# Side-chain changes in a minibinder against frog destrin

A methionine projecting from a helix lies at the centre of this site on destrin (actin depolymerizing factor, S homeolog, from Anura). The starting design, a 65-residue minibinder, surrounds it with side chains from three helices. Every structure here is a computed model, and whether a change helps or harms binding is likewise a prediction that no measurement has checked.

Target sequence: MASGVRIDDCISAEFQEMKLRKSKKKVIFFCFTEDEKFITLDKEKEILVDHKGDFFQTLKSMFPEKKCCYALIDVNYSTGETLRQDLMFVMWTPDTATIKQKMLFASSKSSLKQALPGVQKQWEIQSREDLTLQQLAEKISNSKIKCLEGHNL

Starting binder sequence: QSLSEREERELFELYKRIYIMYNGESADERKAERFARRVLRIFKASPGGNKEVAVAAIDYLLANQ

Backbone model:
Amino acid sequence: MASGVRIDDCISAEFQEMKLRKSKKKVIFFCFTEDEKFITLDKEKEILVDHKGDFFQTLKSMFPEKKCCYALIDVNYSTGETLRQDLMFVMWTPDTATIKQKMLFASSKSSLKQALPGVQKQWEIQSREDLTLQQLAEKISNSKIKCLEGHNL
Amino acid sequence: QSLSEREERELFELYKRIYIMYNGESADERKAERFARRVLRIFKASPGGNKEVAVAAIDYLLANQ
Repeated sequence: MASGVRIDDCISAEFQEMKLRKSKKKVIFFCFTEDEKFITLDKEKEILVDHKGDFFQTLKSMFPEKKCCYALIDVNYSTGETLRQDLMFVMWTPDTATIKQKMLFASSKSSLKQALPGVQKQWEIQSREDLTLQQLAEKISNSKIKCLEGHNL
Repeated sequence: QSLSEREERELFELYKRIYIMYNGESADERKAERFARRVLRIFKASPGGNKEVAVAAIDYLLANQ
């Protein structure tokens, strides 16, 4: 475990609800406590499963310009006739963030991912130019995605 | 890419904190400083200041104390 950071138990509880499809949340965010010793839920940032509006535009608006964040998102997509839903881990480390913050998030990633067992898909993003449906599609599947979050590709 | 003096100090303190958090009660300040200097040296020697190289160094050094 790289940074020695601890993971708040509320993360495991919420993750289990999302994994079992019992949660009202489609996206949750994680943040450090002020002393940077724990990663916990950012209770002020979430997207609900019944969100009204463009999901992806709302998601993009939640990534800070000069700060890093982590998220867990439940992605709806299809590669053919079959609709799929998968959980995806996201690390946003923008080039405009400090080197210390980018290093803190990079070194703590493995600890957080260990609290999210079975989440195989990940998306690491450094530029707002890369926050596109096409880039997300590439991280979800090696196969061509036909529909992603309600958008035909 | 070269680090500024402030950025080097920030990373050094971060690496010391990582060592101390990992080792808890057995953490020794001199050992934390040696760890931090070594990780910083490895990061600075990496092409383009590669964060993944620094993370790998942290993992290796903590596991092989």

That methionine, target M103, contacts binder L11, L14 and Y15 in helix 1, F43 in helix 2, and K51 and A54 in helix 3. The binder also reaches the target's N-terminal residues and a loop carrying E36 and K37. Each candidate is made from the running best, initially the starting design, and compared with it. All changes are in the binder.

## Y22L

Y22, in helix 1, only grazes target M1 and is changed to leucine. The candidate ranks far lower than the starting design, and the change is dropped. No reliable binding arrangement emerges. Leucine may lack the reach or hydrogen bonding needed near the target's N-terminus, though the faint original contact does not explain so large a loss.

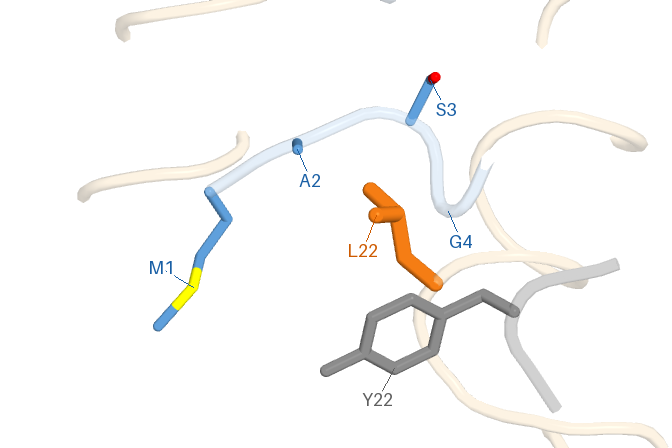
Y22L beside target M1, A2, S3 and G4, with the old side chain in gray, the new one in orange and target residues in blue. Only one of the repeated predictions is pictured each time, with dashes for its possible hydrogen bonds; the discussion ignores those that don't recur across predictions.

## E10R and L62E

Arginine replaces E10, which lies against target K100, and glutamate replaces L62, a helix 3 residue that brushes target M1 and A2. The pair underperforms heavily in silico and is discarded. The binder's placement becomes uncertain. Arginine may repel K100, and glutamate may be poorly tolerated where a hydrophobic residue stood, but the two effects cannot be separated.

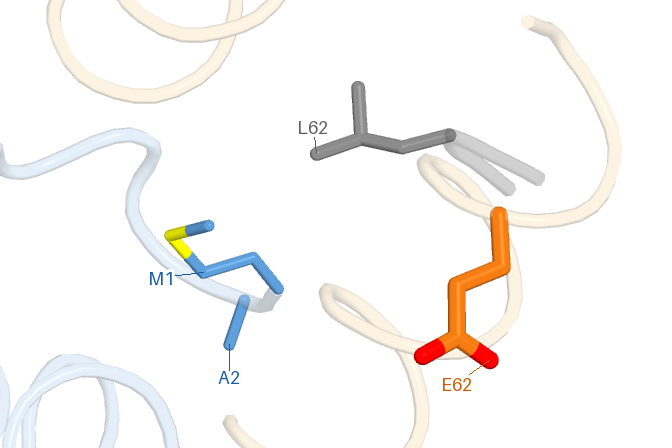
L62E near target M1 and A2, with the candidate laid onto the earlier design's pose.

## S4T

S4, a loop residue with no lasting target contact, becomes threonine. The candidate ranks about level with the running best, so serine stays. Threonine does not engage the target either, which probably explains why its extra methyl group matters so little.

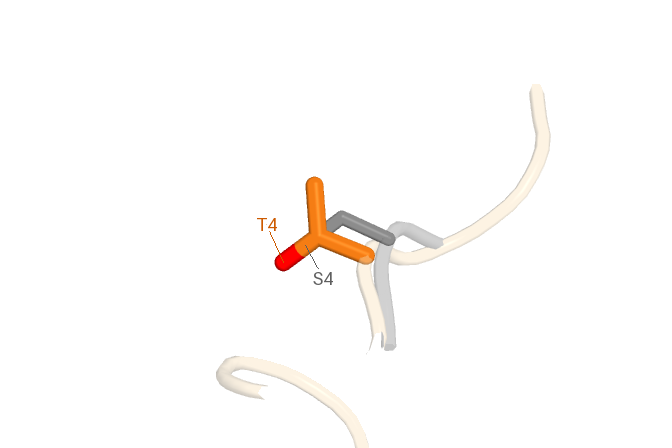
S4T, with no target residue close enough to be drawn.

## L62I

L62, in marginal contact with target M1 and A2, is exchanged for its isomer isoleucine. This candidate ranks far lower and is set aside. The modelled complex is too uncertain to yield contacts. Isoleucine branches next to the backbone and may fit helix 3 differently in this sequence context, but the original contacts offer no clear cause.

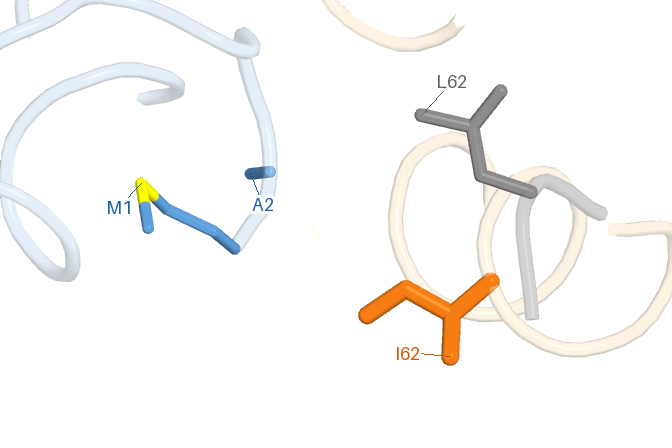
L62I superimposed on the earlier design's pose, with target M1 and A2.

## D59V

Valine takes the place of D59, a helix 3 residue that lightly touches target M1 and A2. In silico, the candidate underperforms by a wide margin, and aspartate remains. No dependable pose is found. The lost carboxylate may have complemented the target's positively charged amino terminus, or supported the binder's own fold.

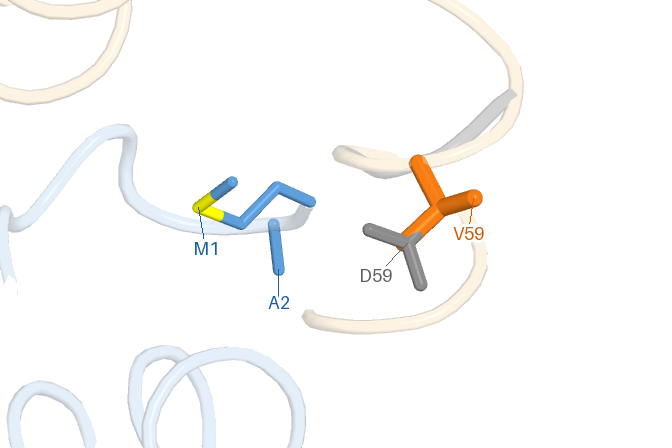
D59V laid onto the earlier design's pose, next to target M1 and A2.

## D59M

The same aspartate, at the fringe of target M1 and A2, becomes methionine. The result ranks far below the running best and is not kept. Again the binder cannot be placed with confidence. Since flexible, helix-friendly methionine fares as poorly as branched valine, the likelier cause is the loss of charge or polarity.

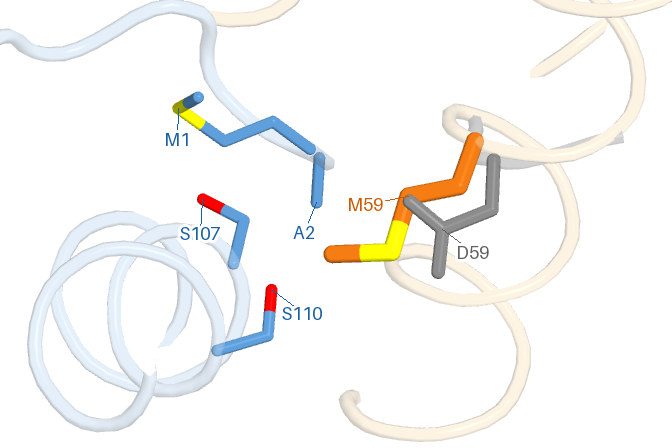
D59M overlaid on the earlier design's pose, with target M1, A2, S107 and S110.

## L14V

L14, in helix 1, rests against target M103 and L104 and is shortened to valine. The candidate ranks much lower, so leucine is retained. Its position on the target is unresolved. Valine is still hydrophobic, but it is probably too short to fill the space beside these nonpolar target residues.

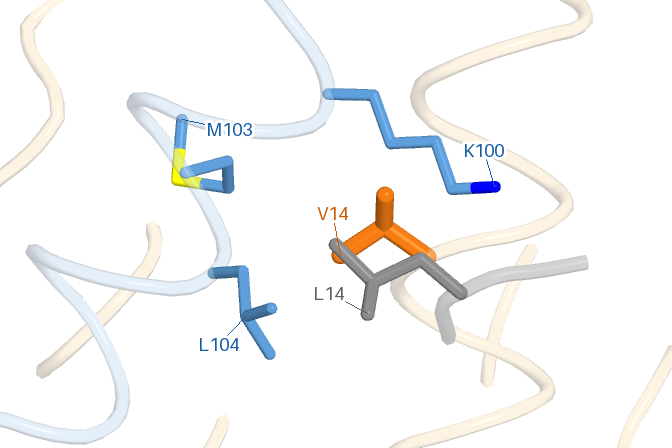
L14V with target K100, M103 and L104.

## L14K

Lysine now replaces the leucine that contacts target M103 and L104. This change underperforms severely in silico and is dropped. No trustworthy complex results. Lysine has the length, but it would bring a charge into a nonpolar patch and close to target K100. Together with valine, it suggests that position 14 needs both reach and hydrophobicity.

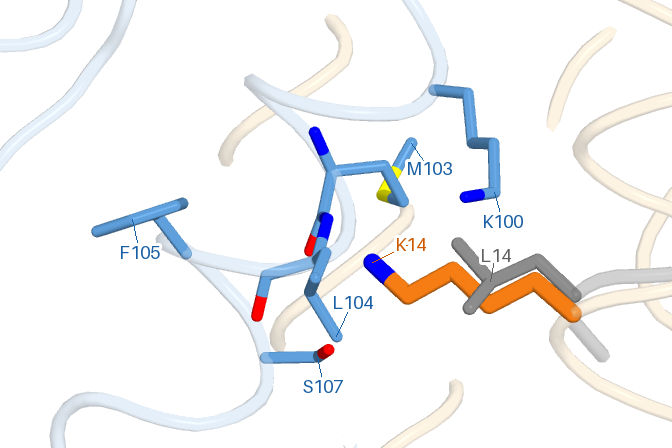
L14K laid onto the earlier design's pose, among target K100, M103, L104, F105 and S107.

## Y15F and L62I

Y15, which lies against target M103, becomes phenylalanine, while L62, at the edge of target M1 and A2, becomes isoleucine. The candidate outperforms the starting design in silico and becomes the running best, carrying both changes forward.

F15 keeps the M103 contact, and I62 has no persistent partner on the target. Binder Y22 gains hydrogen bonds to the backbone of target M1 and A2 and settles against A2. Meanwhile, binder M21 loses target V5, and binder F43 loses target I99. Because L62I alone ranks far lower, Y15F makes the difference when I62 is present, although its effect with L62 is untested. Removing the hydroxyl plausibly gives M103 a more nonpolar surrounding and lets the binder seat a little differently.

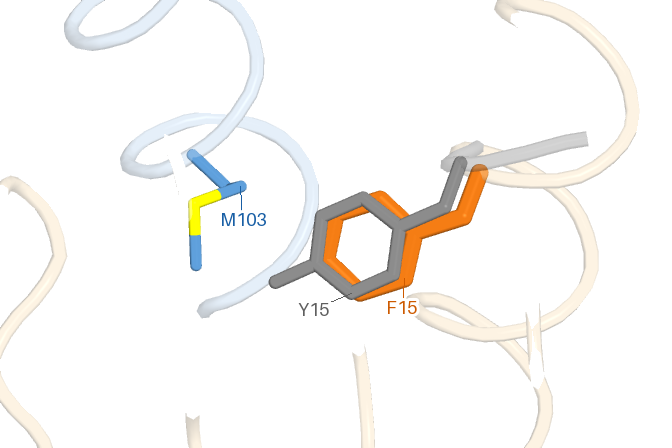
Y15F beside target M103.

## E10D

E10, in contact with target K100, is shortened to aspartate. The candidate ranks higher and takes over as the running best. D10 still lies against K100, and no new contact explains the gain. The shorter side chain may hold its negative charge near the lysine with less flexibility.

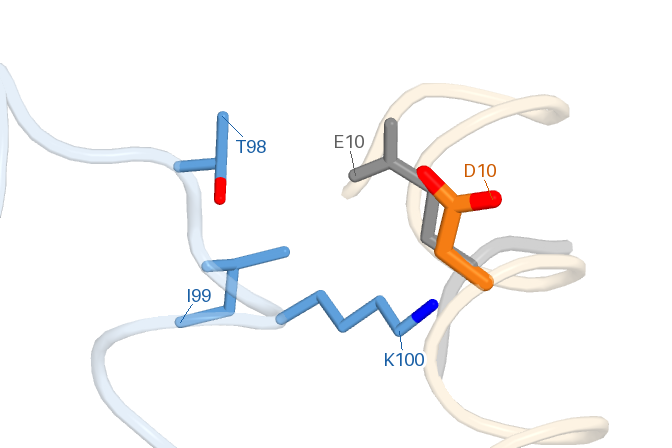
E10D with target T98, I99 and K100.

## L14V and E52Y

Valine replaces L14, which now contacts target K100, M103 and L104. Tyrosine replaces E52, a helix 3 residue that forms a salt bridge with target K109 but lies near the like charge of target E124. Together the changes rank far lower, and neither is kept.

V14 reaches only K100. Y52 meets target A106 and hydrogen-bonds to E124, but the salt bridge is gone, as is the hydrogen bond from binder Y22 to the backbone of target G4. Given the earlier result for L14V alone, lost contact with M103 and L104 is a likely cause. The effect of E52Y by itself remains unknown.

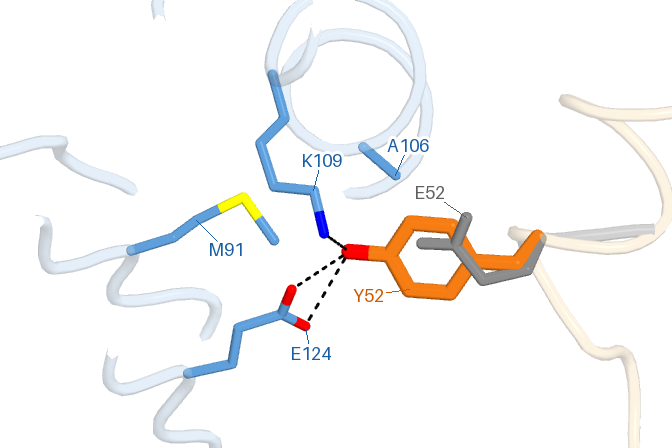
E52Y among target M91, A106, K109 and E124.

## Y22R

Y22 now hydrogen-bonds to the backbone of target M1, A2 and G4 and lies along A2, S3 and G4. With arginine in its place, the candidate outperforms the running best in silico and succeeds it.

R22 keeps the backbone bonds to M1 and A2, gives up the one to G4, and rests against M1, S3 and G4. Its long side chain and guanidinium donors probably suit the exposed carbonyls of this loop. That reading fits the other residues tried here, since tyrosine can donate a side-chain hydrogen bond and leucine cannot.

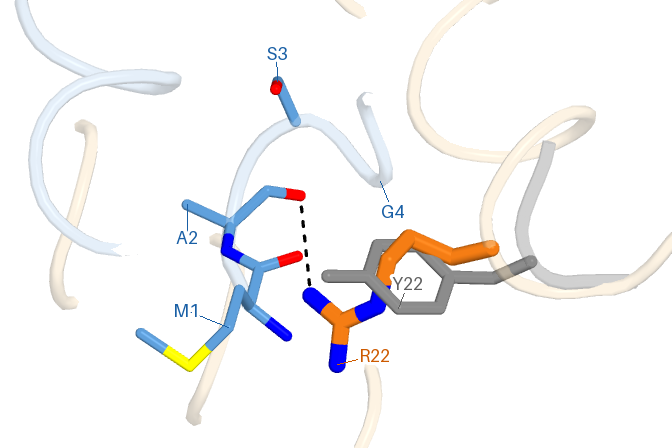
Y22R alongside target M1, A2, S3 and G4.

## I18H

I18, a helix 1 residue touching target S3, becomes histidine. The ranking is essentially unchanged, and isoleucine stays. H18 keeps the S3 contact and adds a hydrogen bond to target S107, while binder M21 gains contact with target G4. The cost of removing water from a polar ring may offset the new bond.

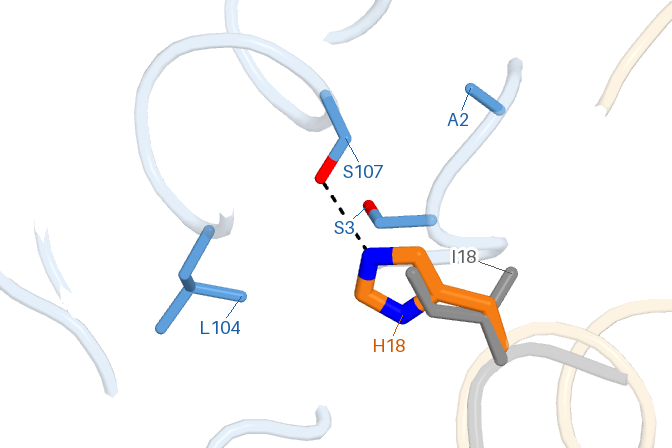
I18H with target A2, S3, L104 and S107.

## E25P

Proline replaces E25, a loop residue that forms a salt bridge with target K37. The candidate performs on a par with the running best in silico and is not adopted. P25 makes no consistent target contact. The salt bridge may contribute little, as is common for exposed ion pairs, or a stiffer loop may compensate for its loss.

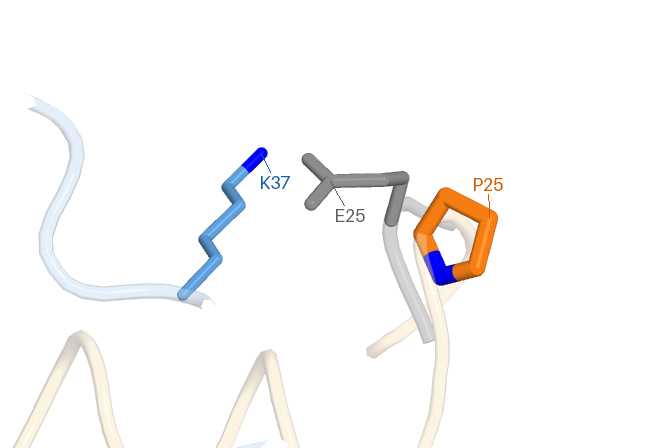
E25P near target K37.

## K51P

K51, in helix 3, lies across target K102, M103 and A106 and is changed to proline. This candidate ranks about the same, so lysine is kept. P51 touches only M103. Binder M21 and R22 gain contact with target G4 and A2 respectively, and binder E52 approaches the like charge of target E124. Proline is probably tolerated because the position appears to lie near the start of the helix, where a backbone NH is not needed.

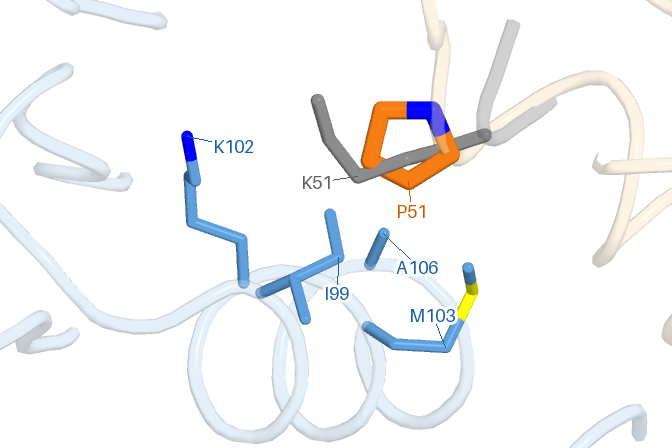
K51P with target I99, K102, M103 and A106.

## F15A

F15, whose ring sits against target M103, is cut back to alanine. The candidate underperforms sharply in silico, and phenylalanine remains. No convincing pose is obtained. A methyl group probably leaves a gap beside M103 that either aromatic residue fills, and it may also loosen the binder's own helical packing.

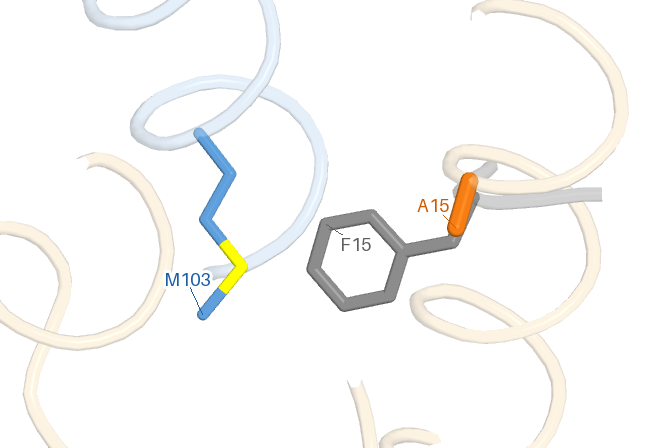
F15A next to target M103.

## The resulting design

The overall best is the Y22R candidate, which carries E10D, Y15F, Y22R and L62I. It ranks far higher than the starting design, and its interface is predicted with confidence.

Final binder sequence: QSLSEREERDLFELFKRIYIMRNGESADERKAERFARRVLRIFKASPGGNKEVAVAAIDYLIANQ

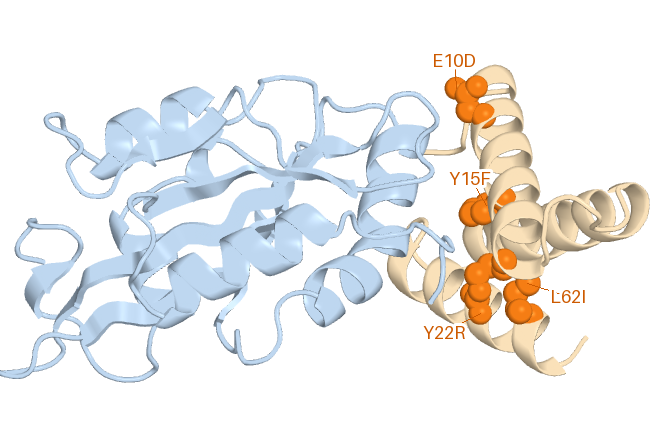
The whole final complex, with the target in pale blue, the binder in pale orange and the side chains that differ from the start as orange spheres.

## What the predictions favor

The predictions favor a largely nonpolar enclosure for target M103, formed by binder L11, L14, F15, F43, K51 and A54. Position 14 does best with leucine, which also reaches target L104, and position 15 with an aromatic ring, preferably phenylalanine when I62 is present. At the target's N-terminus, they favor a long hydrogen-bond donor at binder position 22, with arginine ahead of tyrosine.

Around this core, aspartate is the preferred residue among those tried at binder positions 10 and 59. Binder R17, E25 and E52 form modelled salt bridges with target E36, K37 and K109 respectively, although E25 can give way to proline with little effect. Binder positions 4, 18 and 51 also tolerate the changes tried.

The changes to avoid, according to the predictions, are shortening or charging position 14, removing the ring at 15, and placing a purely hydrophobic side chain at 22 or 59. Position 62 calls for caution despite its faint contact, because isoleucine there is favored only in the company of F15.